# Designing a nanobody against a GTP cyclohydrolase 1 type 2 homolog

The target is a GTP cyclohydrolase 1 type 2 homolog from Bacillota. The site of interest is built mostly from loops and mixes aromatic side chains with charged ones.

Target sequence: MKLKNIIDYIEDWAPKSLIDTWDNTGFQIGSEKKDIKSILIALDLDEDILKKAIEDKFDLIITHHPIIFKPLKNIISTNPKEKLILDIIKNDIAVYNAHSNLDLAIGGVNDELAKLLNIKNTINLKEIFKREINGESISYGYGRIGEISETGLEEFIGVIKSSLNIENLILYGSIHKTIRKVAVCGGSGSDFIENAIEGKADLYITADIKYHEAQDAYERGLTLIDVGHFHSEKIILPVIKRYLEKEFKTLSIEVVMQQSLPKKIY

The binder is a nanobody (VHH) of 117 residues, numbered sequentially rather than by an antibody scheme.

Starting sequence: QLQLVESGGGLVQAGGSLRLSCTASGSTDLMGWFRQGPGKEREFVASIWVESGTIYYVDSVKGRFTISRDNAKNTLYLQMNSLKSEDTAVYYCAAIVYRGYRGRPHWGKGTRVTVSS

Here is the predicted structure of the unmutated complex.
Amino acid sequence: MKLKNIIDYIEDWAPKSLIDTWDNTGFQIGSEKKDIKSILIALDLDEDILKKAIEDKFDLIITHHPIIFKPLKNIISTNPKEKLILDIIKNDIAVYNAHSNLDLAIGGVNDELAKLLNIKNTINLKEIFKREINGESISYGYGRIGEISETGLEEFIGVIKSSLNIENLILYGSIHKTIRKVAVCGGSGSDFIENAIEGKADLYITADIKYHEAQDAYERGLTLIDVGHFHSEKIILPVIKRYLEKEFKTLSIEVVMQQSLPKKIY
Amino acid sequence: QLQLVESGGGLVQAGGSLRLSCTASGSTDLMGWFRQGPGKEREFVASIWVESGTIYYVDSVKGRFTISRDNAKNTLYLQMNSLKSEDTAVYYCAAIVYRGYRGRPHWGKGTRVTVSS
């Protein structure tokens, strides 16, 4: 299967027009004419992912986070990321990423996160733009806000942990709160705390929340949960696999749902 | 909070030149210029990556506009030459500070450029 056909199919779901102005998304290493038989899907391209791709002879790595985000001045083996790029090229492995376009896509990161947490009647937490398609105005944006069956926060934390398959999370607020209106944003969503407050969310679930961002939100009555960046976004990886399998029945596709994290809680 | 202060807008004859400036109150990863013409959506004009110096332009300004930056003064410039009436817009300075792969955009208040025929 030609790489171009795979890229075109992904971009039917998550078009380039959805890419954030400041993002570096898409095909980053390789040739569109490459024949693809096997795909490795991961959140990030790190040493372990590359090692697996080489050993198991994968043709294409698909990630959510780009390996080349900021422009490079050099590709030198003494820099760890640049060494990954050298090794990728040496082993004839192609690299594609779907980043902000997949965050915005219908059925993308934020829709999947809301679905897994049973949040209903969702709208975008932060609308970025609208597009007219067949006379209908379609809203694209980051995050989702909607309703759950009213419940205690402690019970809902159990739902979060089981749905995202996580042991730990950070709560900023009272465990004794009753919640109904819930906002979510996969990845680093602290920029949308204001949107969650304006939308009158009882709870906002995201990742990478800083101390003073949490303090401000708490003082303004918003309860926050930090589930971790990886866990809030890893949920899209099986969705990408299933999407590709619907069209490309002969491809061997593997998803990495666990990546090394040099983080320990004592 | 990062603040962006633009200056240098004004009235200029077609074919003329104008230089816009934008001073940032803190560190940035990426800076750029956007513009919004009458009745139009805000559109990208040019950008520069602070560390690498890599520059991008929208096609309609290539060869006429030059973006540059004084790192010591934390100041972004846009040199606009061979101005056309279609360049009439409010020009906004923008900057991004990245946290991993997510950038928080910051906007200036804008400076008006009017190109008379």

Every structure and outcome here is a computed prediction, untested by experiment.

At the start, binder L30, F34, A94 and I96 gather around target W22, while the long loop carrying binder Y101 and R102 reaches toward target H65 and S188. Each trial modifies the current lead, the best design so far, and is compared with it.

## The surface around target F69

Trial 1 combines W49->Q and G100->V. Binder W49 rests on target K70 and P71, and G100 grazes target F69. The pair is predicted to be deleterious, and the variant cannot be placed reliably on the target. Loss of the broad tryptophan ring or of glycine's flexibility could be responsible.

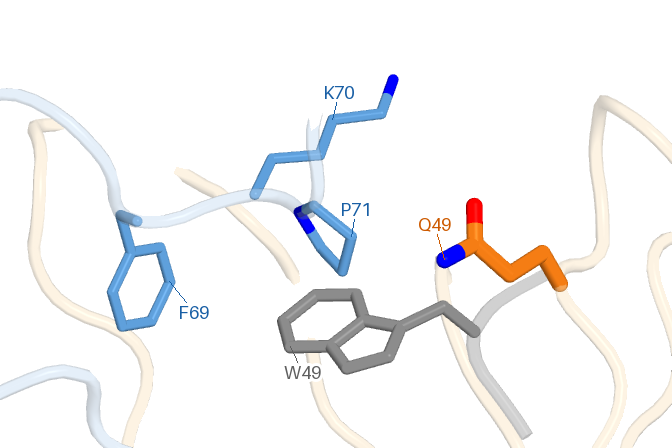
W49->Q beside target F69, K70 and P71, with the old side chain gray, the new one orange and target residues blue. Each close-up shows one of several predicted models, with close polar atoms joined by dashes; the discussion ignores those that don't recur across predictions.

Trial 2 makes Y98->F and Y101->G. Binder Y98 touches target F69 and hydrogen bonds to the W22 backbone. Binder Y101 lies against target H65, P66, F69 and H99 and bonds to the P66 backbone. The variant underperforms in silico, with no dependable pose. Removing a whole ring at 101 plausibly costs more than removing a hydroxyl at 98, but the effects are not separated.

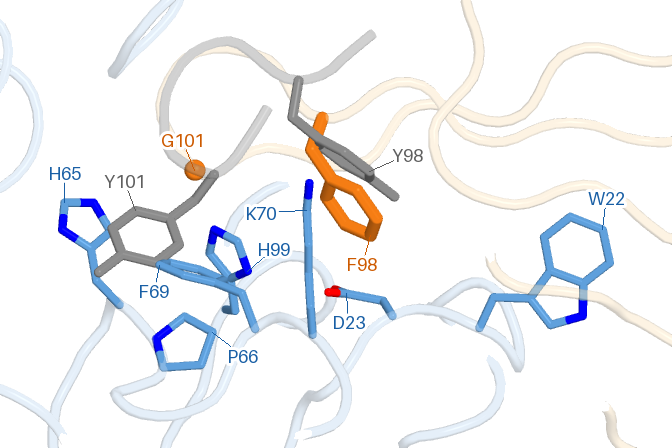
Y98->F and Y101->G among target W22, H65, P66, F69 and H99.

Trial 3 pairs S52->D, at a contact with target K73, with Y101->S, at the contact with target H65 and its neighbors. A weaker binder is expected, and its placement is uncertain. Serine keeps a hydroxyl but probably cannot supply tyrosine's reach, and the aspartate may also contribute.

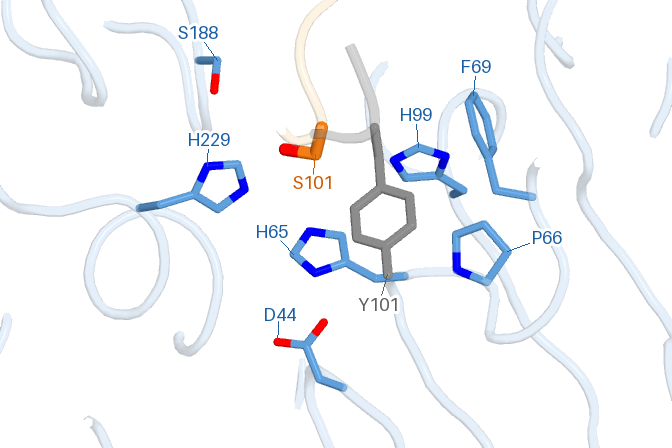
Y101->S laid onto the current lead's pose, near target H65, P66, F69 and H99.

Trial 4 introduces G103->W where the glycine only brushes target D191. The modelled interface improves greatly, and this becomes the current lead. In a shifted pose, binder W103 covers target W22, D23 and F69 and hydrogen bonds to the W22 backbone. Binder E51 gains a salt bridge to target K70, and binder Y101 now reaches target D44 and H229. The large ring likely fills space beside the target's aromatic residues that glycine leaves empty.

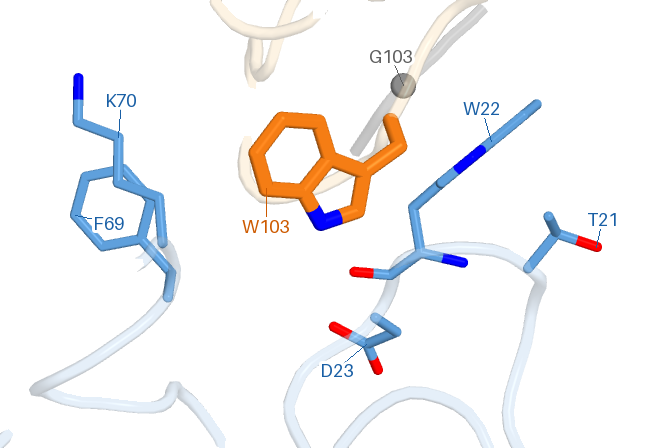
G103->W with target T21, W22, D23, F69 and K70.

## Target W22 and the histidine patch

Trial 5 tests L30->R and I55->T. Binder L30 leans on target W22, while binder I55 has no consistent partner. Together they are predicted to be deleterious. Binder R30 still meets target W22, but binder P105 leaves it, and binder E51 loses its salt bridge. These changes do not reveal which replacement is responsible.

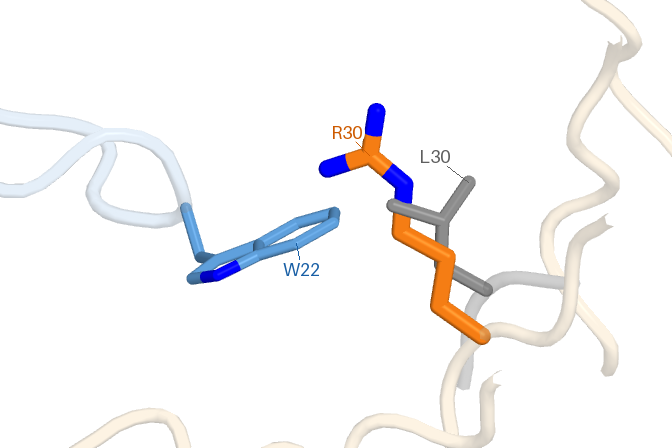
L30->R next to target W22.

Trial 6 makes L30->Y, again at target W22, and R99->D, where the arginine sits near the similarly charged target K210. This design underperforms in silico. Binder Y30 keeps the W22 contact and hydrogen bonds to target T21, but D99 scarcely reaches target K210, and binder Y101 loses its contacts with target D44, H65 and H99. Disturbing that tyrosine may outweigh any relief of charge repulsion.

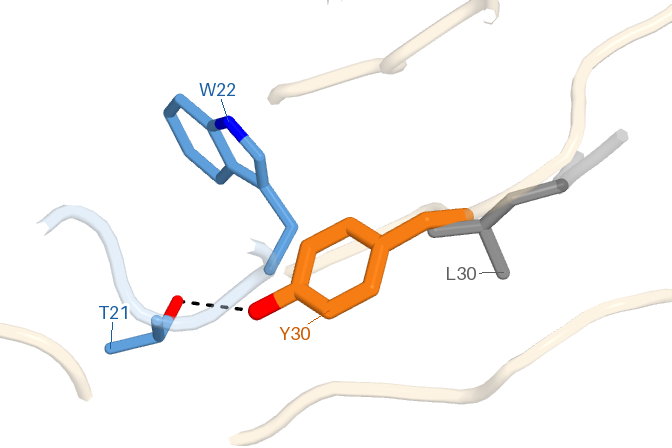
L30->Y beside target T21 and W22.

Trial 7 combines Y101->T and R102->Y. Binder Y101 touches target H65 and H229 and hydrogen bonds with D44 and H99. Binder R102 pairs with target D191, touches F192 and bonds to the S188 backbone. The modelled interface deteriorates. The pose moves, leaving T101 against target H65 and Y102 against target S188, and binder W103 separates from target W22. The original pair probably helps position the whole loop.

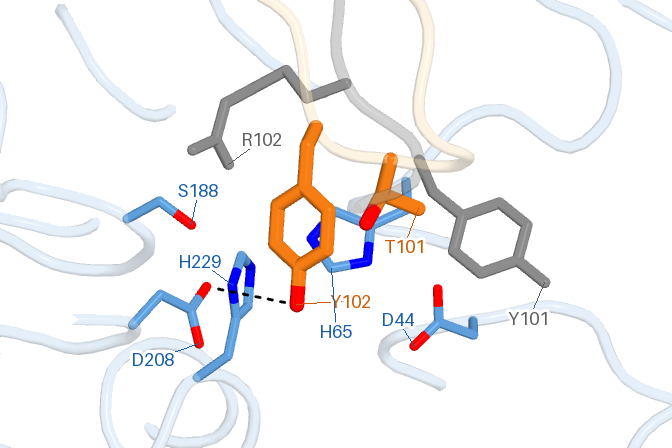
Y101->T and R102->Y near target D44, H65, S188 and H229, with the old binder laid onto the new pose.

Trial 8 shortens a side chain that touches target W22, with I96->V. The replacement is predicted to be neutral and is not carried forward. Valine makes the same contact, suggesting that isoleucine's extra carbon adds little.

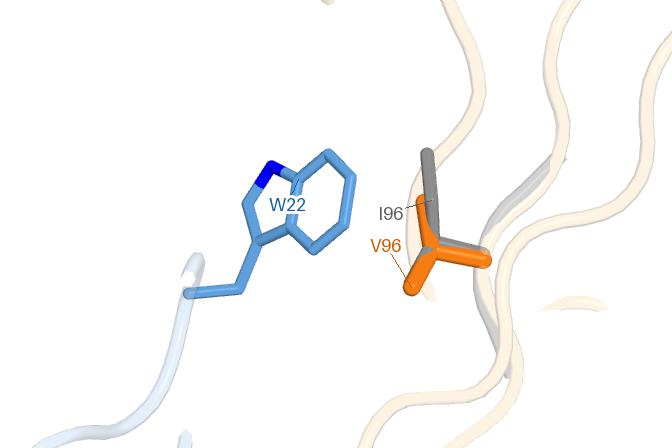
I96->V against target W22.

## Target K70, P71 and the long loop's contacts

Trial 9 applies W49->E alone, at the contact with target K70 and P71. The variant is expected to be a much weaker binder, and no reliable pose emerges. Although glutamate could in principle pair with lysine, this patch seems to favor a broad ring lying over the proline and the lysine's hydrocarbon chain, consistent with trial 1.

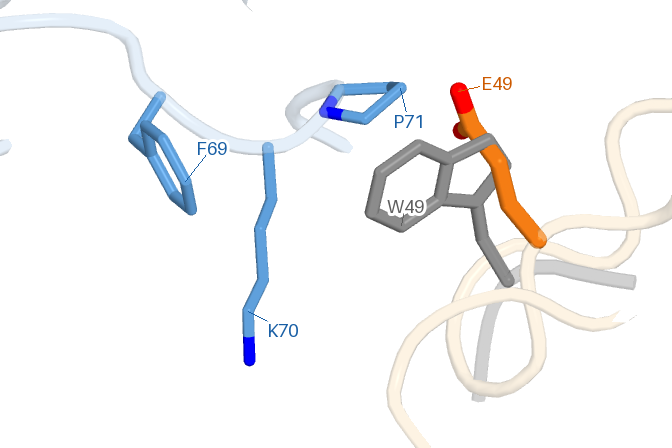
W49->E beside target F69, K70 and P71.

Trial 10 isolates Y101->T, removing the ring that engages target D44, H65, H99 and H229. It underperforms in silico. Threonine still touches target H65 and H229 but makes neither hydrogen bond, and as the pose shifts, binder R102 loses its bond to target S188 and its contact with F192. Tyrosine's length and ring appear to seat this part of the loop.

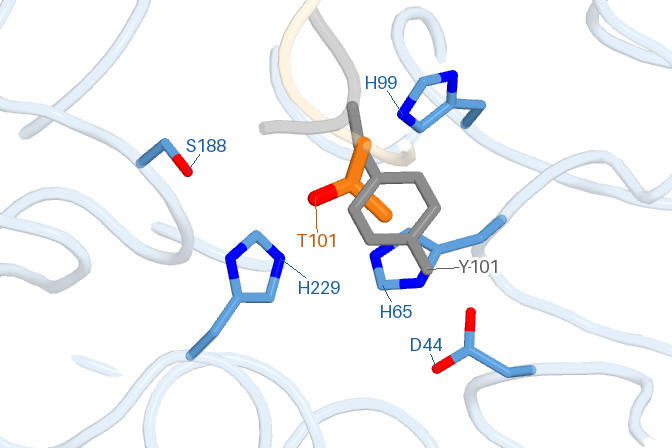
Y101->T among target D44, H65, H99, S188 and H229.

Trial 11 joins R99->Q, near target K210, with W103->M, where the ring covers target W22, D23 and F69. The modelled interface deteriorates sharply, leaving no trustworthy pose. Given trial 4, flexible methionine is probably a poor substitute for the flat ring, though a cost from glutamine cannot be excluded.

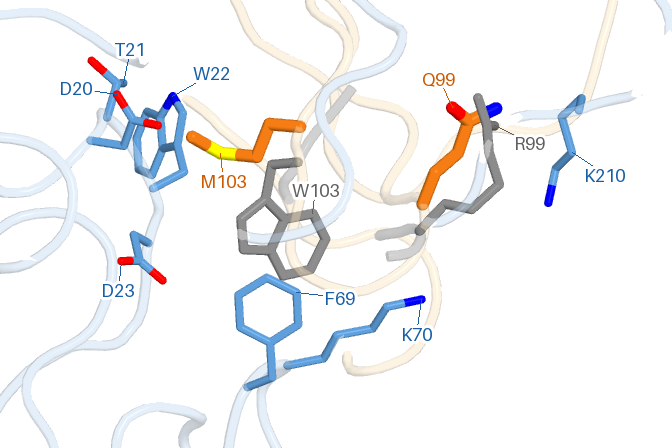
R99->Q and W103->M with target W22, D23, F69 and K210.

## From target D191 to D20

Trial 12 makes I96->Y, at target W22, and R104->L, where the arginine forms a salt bridge with target D191. The combination is predicted to be strongly deleterious. Binder Y96 touches and hydrogen bonds to target W22, but L104 hardly meets target D191, and binder R102 also loses its bridge to that aspartate. Bulk at 96 or a nonpolar group beside a carboxylate could each explain the result.

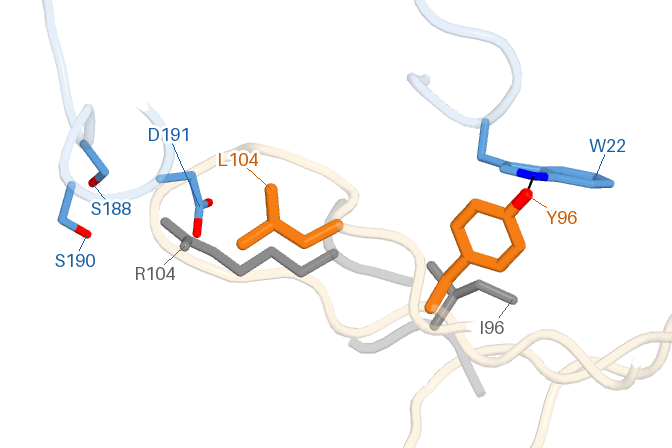
I96->Y and R104->L with target W22, S188, S190 and D191.

Trial 13 tests E51->A and Y101->Q. Binder E51 pairs with target K70, and Y101 sits among target D44, H65, H99 and H229. A far weaker binder is expected, with no well-defined placement. Glutamine offers polar groups but no ring, so the outcome fits a preference for tyrosine, although losing the glutamate may add to it.

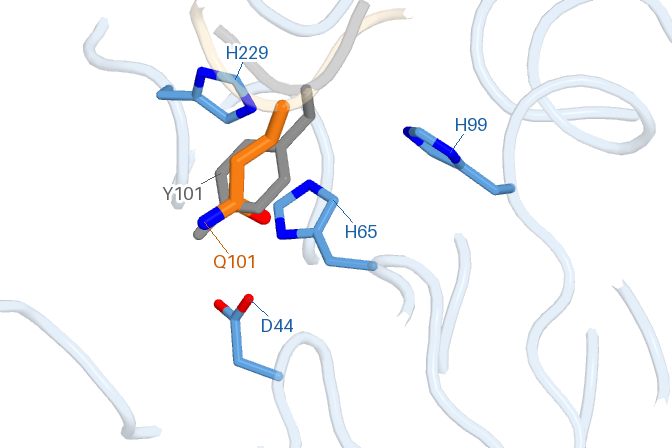
Y101->Q near target D44, H65, H99 and H229.

Trial 14 reverses a charge with R104->E, at the salt bridge to target D191. The variant underperforms by a wide margin in silico and cannot be positioned with confidence. Repulsion between two carboxylates is a likely cause. A reversal both removes an attraction and adds a repulsion, so it cannot show that the original bridge is needed.

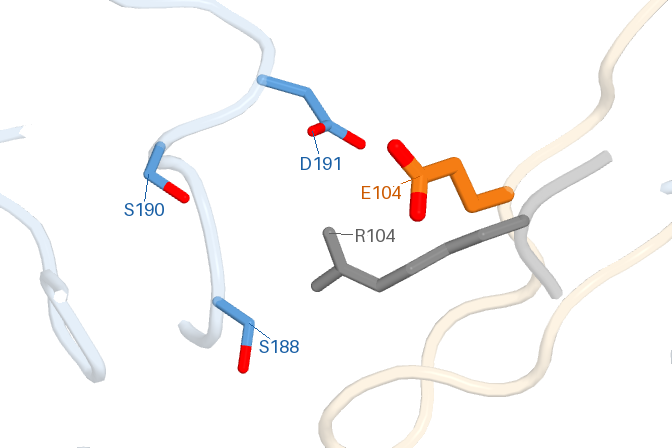
R104->E beside target S188, S190 and D191.

Trial 15 combines L30->R, where leucine lies on target W22, with R104->S, where arginine pairs with target D191. The pair is predicted to be strongly beneficial and gives the new current lead. In a shifted pose, binder R30 lies along target W22 and hydrogen bonds to its backbone, while S104 only skims target D191. Binder F34 regains target T21 and W22, and binder E41 pairs with target R131. The salt bridges to target K70 disappear, as does the bond from binder Y101 to target D44.

Since L30->R also appears in the unfavorable trial 5, a small polar residue at 104 may be what lets the binder settle differently. Neither replacement is tested alone, however, so the gain belongs to the pair.

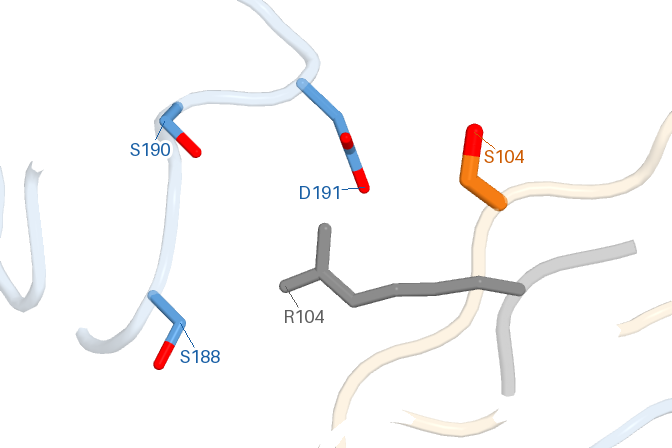
R104->S with target S188, S190 and D191.

Trial 16 makes I96->V and P105->E, both at contacts with target W22. The variant outperforms the current lead in silico, and both replacements are kept. Each new side chain still touches target W22, and binder E105 sits near the similarly charged target D20. Binder Y101 loses its packing against target H99, and binder W103 loses a hydrogen bond to target D20 and contact with S100. These contacts do not explain the gain. The neutral result of trial 8 points toward P105->E, but it comes from an earlier lead.

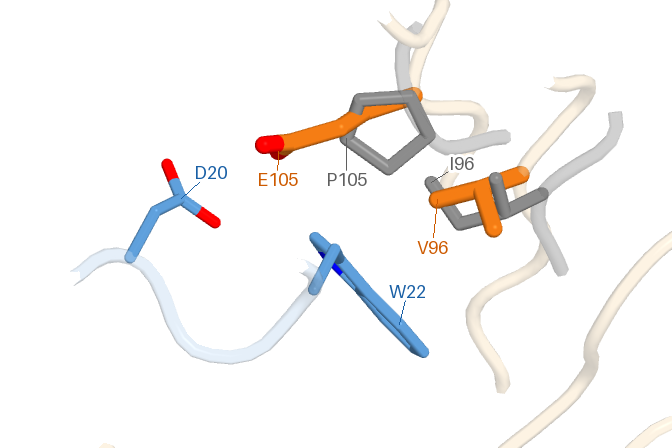
I96->V and P105->E beside target D20 and W22.

## The interface as a whole

The best design overall comes from trial 16 and carries L30->R, I96->V, G103->W, R104->S and P105->E. It is expected to be a much stronger binder than the starting design. Its interface is confidently modelled and includes a hydrogen bond from binder S104 to target D191.

Final sequence: QLQLVESGGGLVQAGGSLRLSCTASGSTDRMGWFRQGPGKEREFVASIWVESGTIYYVDSVKGRFTISRDNAKNTLYLQMNSLKSEDTAVYYCAAVVYRGYRWSEHWGKGTRVTVSS

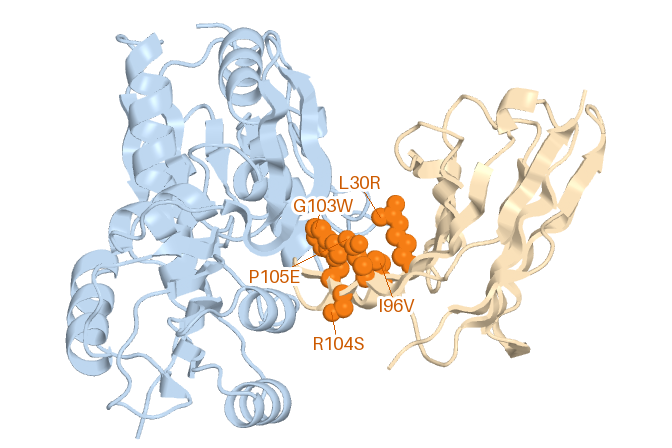
The whole final complex, with the target pale blue, the binder pale orange and side chains that differ from the start as orange spheres.

The predictions favor a binder that surrounds target W22 and covers the nearby F69. Tryptophan at binder 103 gives the clearest single gain, alongside contacts from binder R30, F34, A94, Y98, E105 and either valine or isoleucine at 96. Two other binder rings appear worth preserving: W49 over target K70 and P71, and Y101 against target H65, P66 and F69. Near target S188 and D191, the favored design keeps binder R102 and has a small polar serine at 104, introduced together with arginine at 30.

The predictions argue against glutamate at binder 49 or 104 and threonine at 101. Less directly, through paired replacements, they disfavor other nonaromatic residues at 49, 101 and 103, and tyrosine at 96 combined with leucine at 104. The best design keeps none of the starting salt bridges, so the modelled site appears to reward well-fitted aromatic rings and backbone hydrogen bonds more than charge pairing.